User: A lysine on one helix of my target sits between two aspartates of a nanobody. What else holds this interface together? The target is an archaeal ArnR1-like winged helix-turn-helix domain-containing protein.

Target: MSEPSFSVDASVLIGEGGVKLLIALRMGATTIEEVARLSGLNERVARAKFNTLQELGLVKEKEGRITLSSKGKTILEEVILECLRT

Starting nanobody: QVQLVESGGGLVQTGGSLRLSCAASGRHFSVYDMGWFRQAPGKEREFVSSINDDGSRTFYANSVKGRFTISRDNAKNTVYLQMNSLKAEDTAVYYCAANLFDNVDVRDQGIYLYWGQGTQVTVSS

Backbone model:
């Protein structure tokens, strides 16, 4: 009998800081300064985490404005669903 | 959240062909990159093939290049694996999996968020 399917939590894959950054963007942040303020990260840490999430295709930057990509919106949905399960 | 169900497995002779399907239910199928993995008895699960969200990029394990073709139909929420020139070594349970990350090693099982239950492929001589 084949092993049943399993999944790994999305929040584990992107990490706590990454989740905070995605949430800040969902809340309306559009700059690294705003993300740092909303997430409680210093700006250098926020920029580093943004760069990692950008490589993963979850966030975008255009003309100084940062936003969630379609994949970023989708993975944040998964994180929210994880938080709502009890 | 996405649920994945594989179908199309079965018993086939060496040199034969099978087409596996992976039906997805849930939201946003067209955003996910998809992969096929397989696990033979007593062996670790191994990468077979992957396809990105719009189908423009595909990857194959060296052992299946030229024999297997991955494709997807986003209107039907389905991924396919056409397997030709089957060999005994292709005998395994085949799993479909879904990933959201760009610029990752698609052969790494750890990046995939959702997995199907698997479908058995048996190639007899």
């Amino acid at each position: 009998m084949s092993e049943p399917s399993f999944s790994v939590d999305a929040s584990v894959l992107i990490g706590e800081g990454g989740v905070k950054l995605l949430i800040a963007l969902r809340m309306g942040a559009t700059t690294i300064e705003e993300v740092a303020r909303l997430s409680g990260l210093n700006e250098r840490v926020a920029r580093a985490k943004f760069n990692t999430l950008q490589e993963l295709g979850l966030v975008k930057e255009k003309e100084g404005r940062i936003t969630l990509s379609s994949k970023g919106k989708t993975i944040l949905e998964e994180v929210i669903l994880e938080c709502l399960r009890t | 959240q996405v649920q994945l169900v594989e179908s199309g497995g079965g018993l086939v002779q060496t040199g034969g062909s099978l087409r596996l399907s992976c039906a997805a239910s849930g939201r946003h199928f067209s955003v996910y990159d998809m992969g096929w993995f397989r696990q033979a008895p007593g062996k670790e699960r191994e990468f077979v093939s992957s396809i990105n969200d719009d189908g423009s990029r595909t990857f194959y394990a060296n052992s299946v290049k030229g024999r297997f073709t991955i494709s997807r139909d986003n209107a039907k929420n389905t991924v396919y694996l056409q397997m030709n020139s089957l060999k005994a070594e292709d005998t395994a349970v085949y799993y479909c999996a879904a990933n959201l990350f760009d610029n990752v090693d698609v052969r790494d099982q750890g990046i995939y968020l959702y997995w199907g239950q698997g479908t058995q492929v048996t190639v007899s001589s």

Model: The complexes are modelled, so structures and binding outcomes alike are predictions, not measurements. Numbering each chain sequentially, that lysine is K71, paired with binder D33 and D102. The binder's CDR1 loop meets target T74, E77 and E78, while CDR3 covers a hydrophobic patch including target L13, L56, L58 and I75. Each variant is built on the template, the best design so far.

User: Binder R27 forms a salt bridge with target E77, and Y112 grazes target V8. With R27Q and Y112D, does the binder hold on any differently?

Model: Yes, its predicted hold is far weaker, and no reliable pose emerges. Losing the bridge or adding negative charge could be responsible.

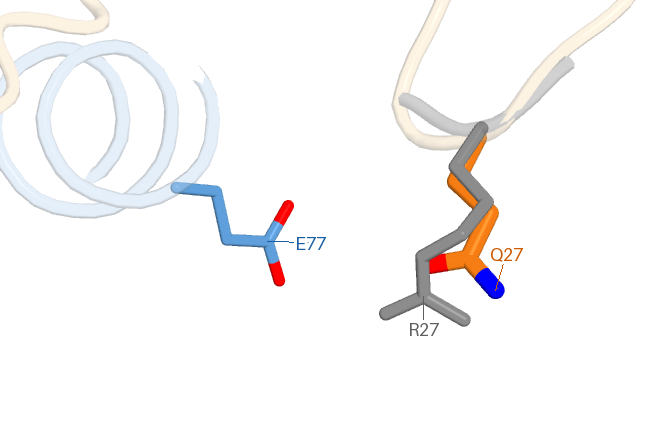
R27Q laid onto the template's pose near target E77, with the old side chain gray, the new one orange and target residues blue. Here and below, any dashes link polar atoms that lie close in one sampled model; the text counts only contacts that most of the models share.

User: Binder V31 rests against target K71, and L100 against target T74 and I75. Do V31E and L100Q leave binding better or worse?

Model: Far worse, as modelled. E31 hydrogen-bonds to target S70 and Q100 keeps only target I75, while binder R27, H28 and Y32 each lose a contact. Polar glutamine may suit this surface poorly, though V31E could contribute.

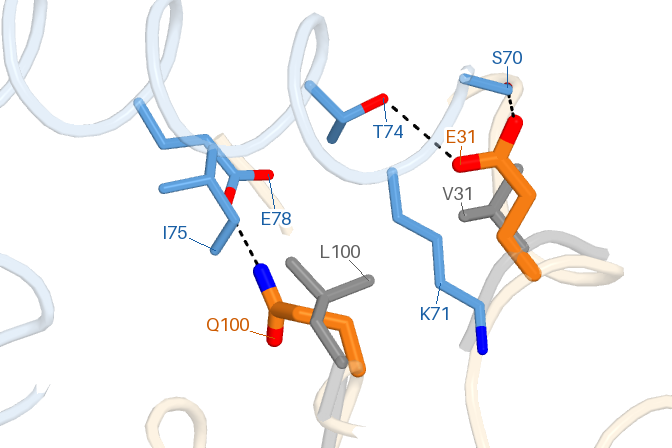
L100Q and V31E beside target S70, K71, T74 and I75.

User: Next to binder L100, F101 nestles among target L13, I14, L56, L58 and I75. Do L100S and F101Y weaken or strengthen the grip?

Model: They greatly weaken the predicted grip, leaving no dependable pose. Both add hydroxyls at a hydrophobic patch, which probably makes burial costly.

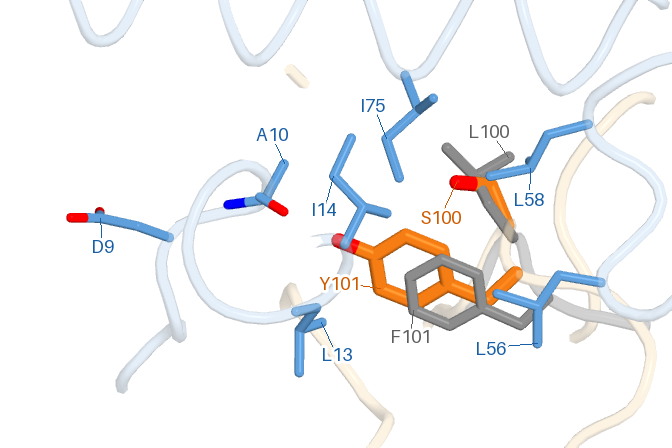
F101Y and L100S overlaid on the template's pose near target L13, L56, L58 and I75.

User: Binder I111 brushes target L13, and L113 lies against target A10 and L13. How would you categorise I111A with L113I?

Model: As affinity-reducing, by prediction. A111 has no stable contact, I113 just reaches target F6, and binder Q1, D33 and Y114 lose contacts. Reshaped packing may shift the loop.

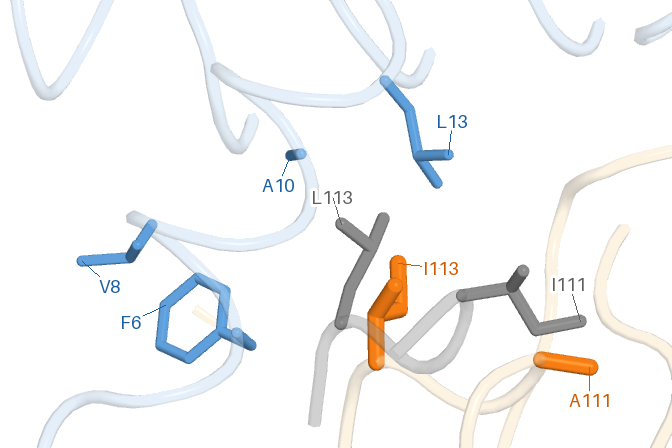
L113I and I111A with target F6, V8, A10 and L13.

User: What's L113V alone, at that same leucine, likely to do to binding?

Model: It is predicted to diminish it. V113 only skims several target residues, including A10 and I75, and binder D33 loses its bridge to target K71. Valine seems to surrender leucine's packing without offering anything in exchange.

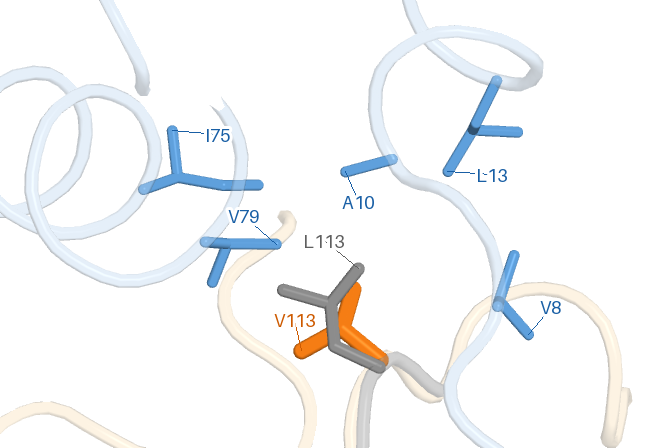
L113V among target A10, L13, I75 and V79.

User: Binder Y32 touches target T74 and hydrogen-bonds to E78. Binder D102 bridges to target K71, contacts L56 and G57, and bonds backbone to backbone with L56. Would Y32G with D102Y lose grip?

Model: Yes, the computed grip loosens sharply, with no trustworthy pose. Two polar side-chain interactions are at stake together, so the blame cannot be divided.

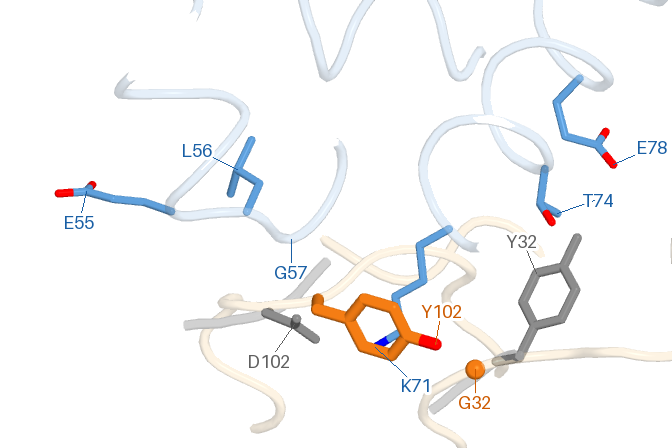
D102Y and Y32G placed on the template's pose near target L56, K71, T74 and E78.

User: Binder Y32 and L100 both lean on target T74. Do Y32R and L100V change the hold?

Model: Yes, the binder is predicted to lose much of its hold. Its placement is uncertain, but both substitutions plausibly disturb packing along that helix.

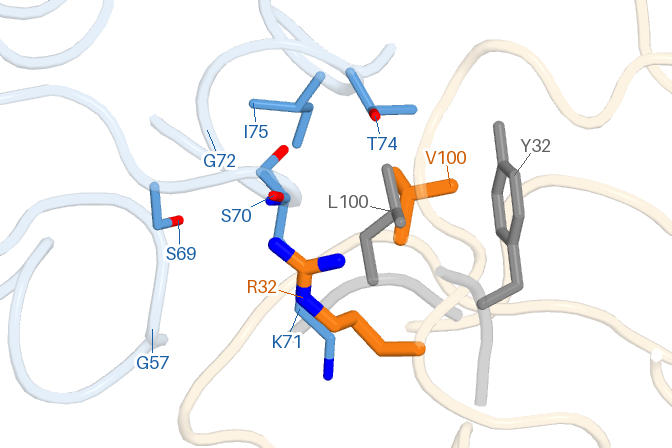
L100V and Y32R superimposed on the template's pose beside target K71, T74 and I75.

User: Is binding better or worse with Y32V and D102P, which replace the partners of target E78 and K71?

Model: Far worse in the prediction, again without a credible pose. Valine cannot supply tyrosine's hydrogen bond, and proline may distort the backbone that meets target L56.

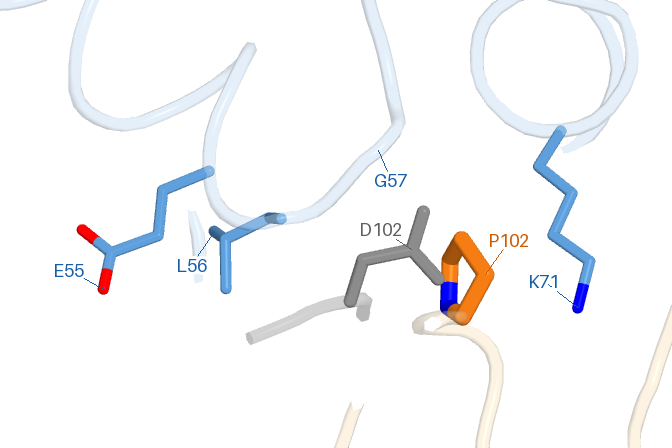
D102P with target E55, L56, G57 and K71.

User: Binder H28 sits on target T74 and hydrogen-bonds to E77. Does H28N weaken or strengthen the grip?

Model: Neither, the modelled grip is essentially unchanged. N28 makes both contacts, so an amide apparently serves as well as the ring. The template keeps H28.

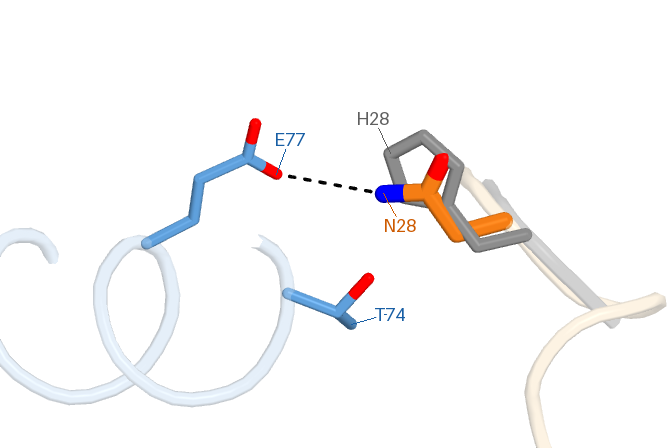
H28N beside target T74 and E77.

User: Binder G110 grazes target V8 and L13, near L113's contacts with target A10 and L13. Categorise G110Y with L113F.

Model: Affinity-neutral, as computed, so neither is kept. Y110 still only grazes, and F113 covers target A10 and I75. Binder R27 and H28 trade bonds to target E77 for contacts with E78, so gains and losses may cancel.

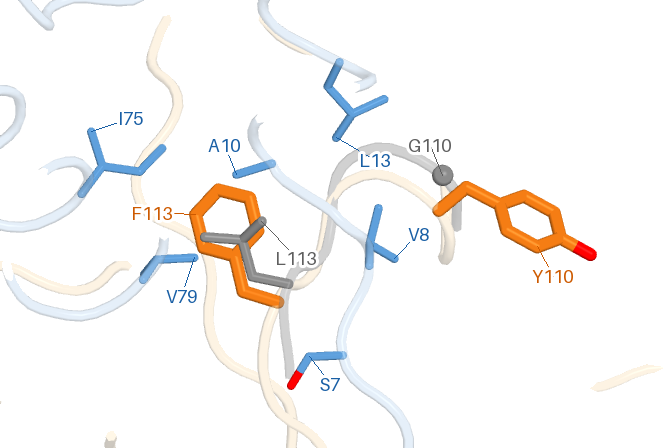
L113F and G110Y near target V8, A10, L13 and I75.

User: Binder Y114 presses against target E78 and hydrogen-bonds to it. What's Y114G likely to do?

Model: It is predicted to enhance binding, and this variant becomes the template. G114 makes no lasting contact, so contacts don't explain the gain. Less bulk or more flexibility might help CDR3 settle.

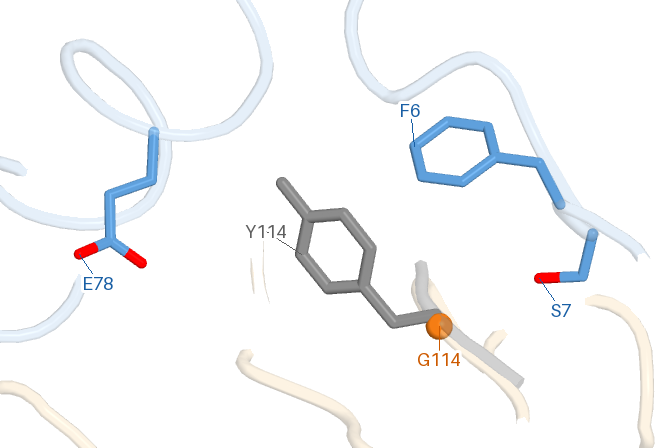
Y114G with target F6, S7 and E78.

User: In this template, binder V31 contacts target S70 and K71, and binder L113 contacts target I75. Would V31D with L113T lose grip?

Model: No, the predicted grip tightens, and both join the template. D31 keeps the packing and hydrogen-bonds to target S70 and T74. T113 meets target A10 and hydrogen-bonds to E78, which valine's side chain cannot do. Binder Q1, Y32 and R45 gain contacts too. The new hydrogen bonds probably help, though neither substitution is isolated.

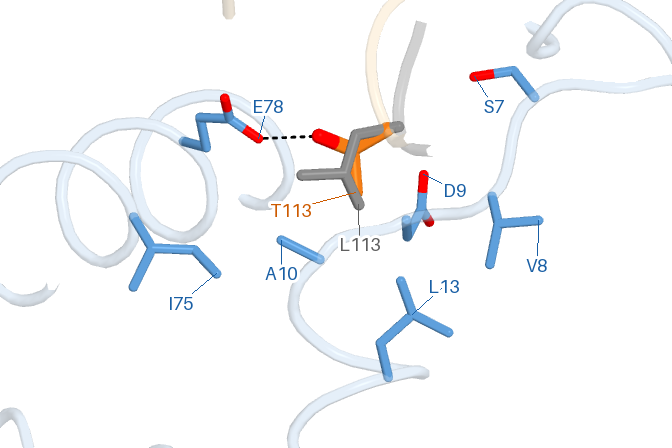
L113T among target A10, L13, I75 and E78.

User: Binder N99 has no stable contact, while F101 touches target L13, L56, L58 and I75. Do N99H and F101L alter the hold?

Model: Yes, the modelled binder holds on better, and both are carried forward. H99 makes no regular contact, and L101 keeps just target L56 and L58. Binder D31 gains packing against target T74, while binder L100 leaves target K71. These contacts don't readily account for the improvement.

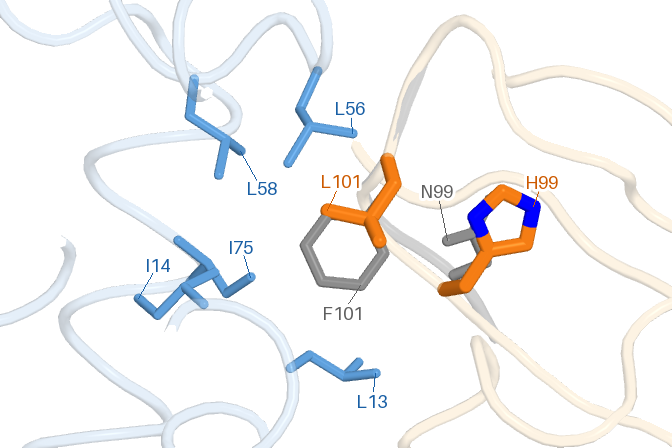
F101L and N99H near target L13, L56, L58 and I75.

User: Binder D31 bonds to target S70 and T74, and G114 brushes target E3. Is binding better or worse with D31S and G114V?

Model: Worse, by prediction. S31 keeps both hydrogen bonds and V114 finds no steady partner, but packing against target F6, A10 and L56 is reduced. Valine may restrict the loop, or aspartate's charge may matter near target K71.

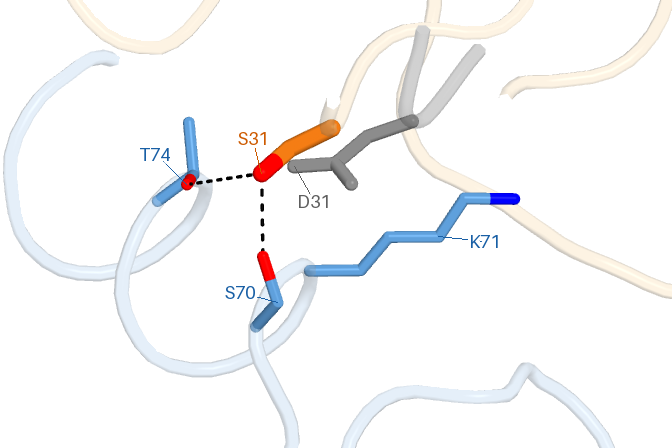
D31S beside target S70, K71 and T74.

User: Binder N103 rests on target E55 and hydrogen-bonds to its backbone. Does N103G weaken or strengthen the grip?

Model: Neither, the expected grip is about equal, and the template stays. G103 scarcely reaches target E55, suggesting that the bond contributes little.

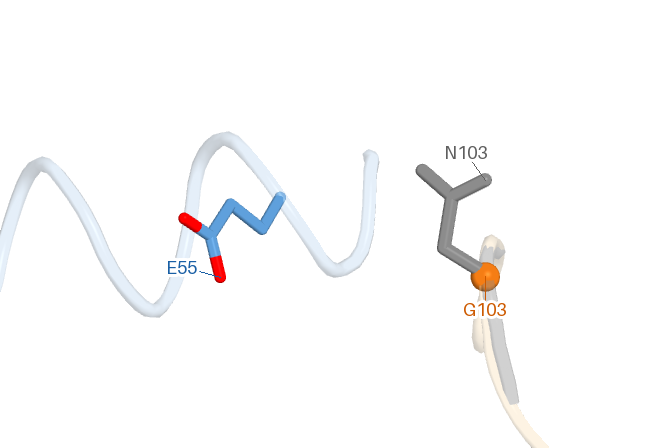
N103G next to target E55.

User: Binder T113 contacts target A10 and E78. Categorise T113D together with N103Q, at that contact with target E55.

Model: Strongly affinity-reducing in the prediction, with no reliable pose. Aspartate probably repels target E78 where threonine bonds to it, although N103Q may share the blame.

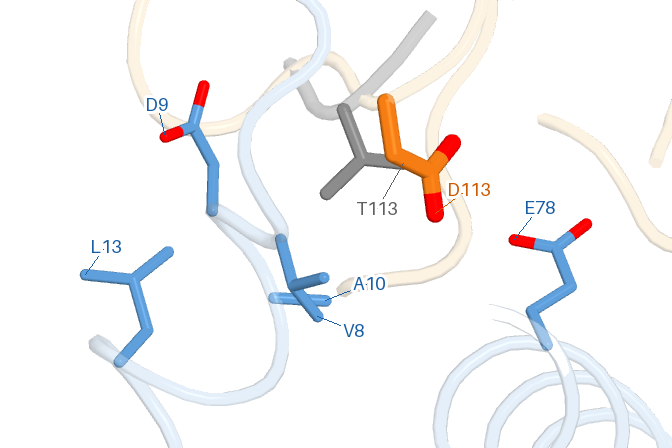
T113D near target D9, A10 and E78.

User: Binder H28 meets target T74 and E77, and binder D102 meets target L56, G57 and K71. What are H28N and D102G likely to do?

Model: Likely nothing to predicted binding, so the template stands. N28 bonds to target T74 and E77. G102 loses the salt bridge and packing but keeps the backbone bond to target L56, and binder D31's backbone picks up target K71. The backbone at 102 may matter more than the side chain.

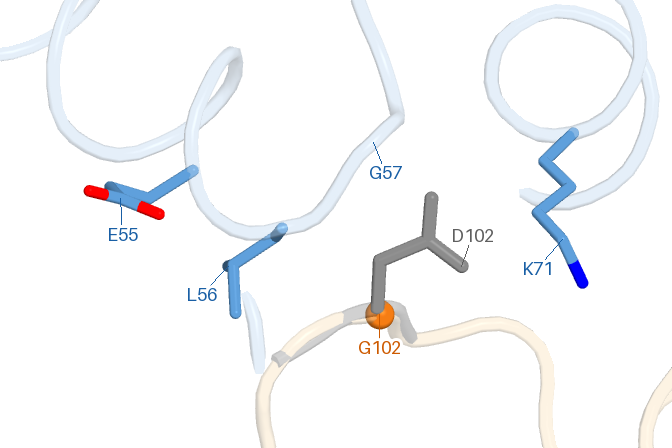
D102G with target E55, L56, G57 and K71.

User: Binder Y32 lies across target T74 and E78, bonding to the latter, and G110 skims target V8 and L13. Would Y32N with G110Y lose grip?

Model: Yes, the computed grip loosens. Y110 settles against target V8, but N32 has no consistent contact. Losing Y32's ring and reach is the likelier cause, since every variant replacing it fares worse.

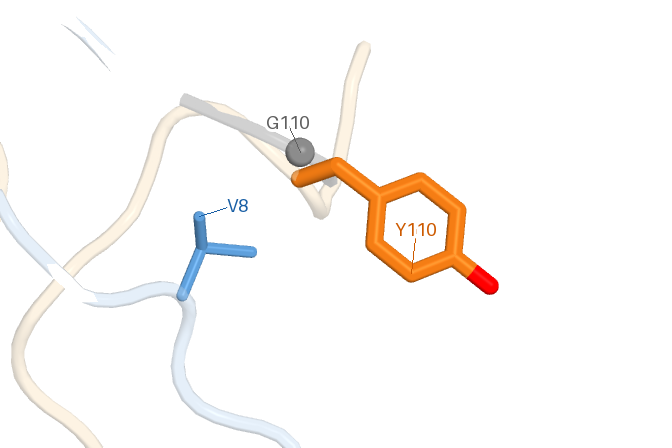
G110Y beside target V8.

User: Binder H28 bonds to target E77, and N103 to target E55. Does combining H28N and N103G change the hold?

Model: Not really, the predicted hold is as before, and neither is adopted. N28 bonds to target T74 and E77, while G103 loses steady contact. Both positions appear tolerant, matching the single substitutions.

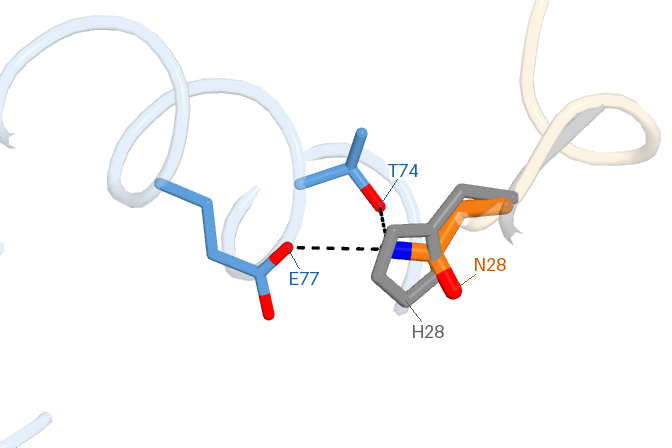
H28N with target T74 and E77.

User: Which design is best overall?

Model: The one carrying V31D, N99H, F101L, L113T and Y114G. It is predicted to bind far better than the start, with a confidently modelled interface.

Final nanobody: QVQLVESGGGLVQTGGSLRLSCAASGRHFSDYDMGWFRQAPGKEREFVSSINDDGSRTFYANSVKGRFTISRDNAKNTVYLQMNSLKAEDTAVYYCAAHLLDNVDVRDQGIYTGWGQGTQVTVSS

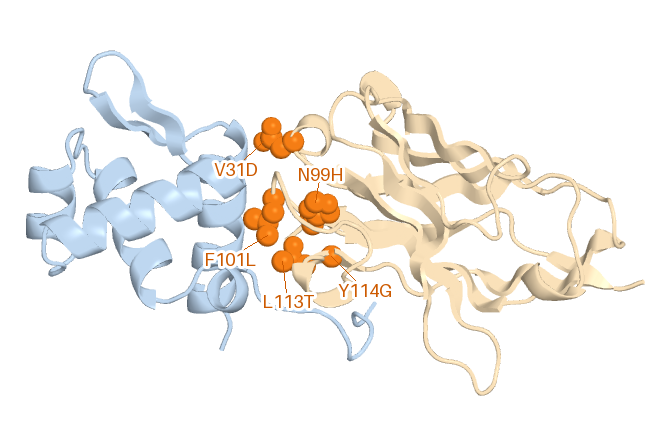
The whole final complex, with the target pale blue, the binder pale orange and side chains that differ from the start as orange spheres.

User: What does this target want from a binder?

Model: The predictions favor hydrogen bonds along the target helix from S70 to E78, supplied by histidine or asparagine at binder position 28, aspartate at 31, tyrosine at 32 and threonine at 113. Binder D33, D53 and D102 surround target K71 with negative charge, though glycine is tolerated at 102 alongside H28N, with the backbone bond intact.

They also favor leucines at binder 100 and 101 to cover target I75, L56 and L58, and glycine at binder 114. Framework residues R45, Y95 and W115 gather around target F6, while binder 103 can do without a side chain.

They disfavor valine at binder 113 and, judging only from paired substitutions, replacing Y32, making L100 smaller or polar, or placing an acid at 113 beside target E78.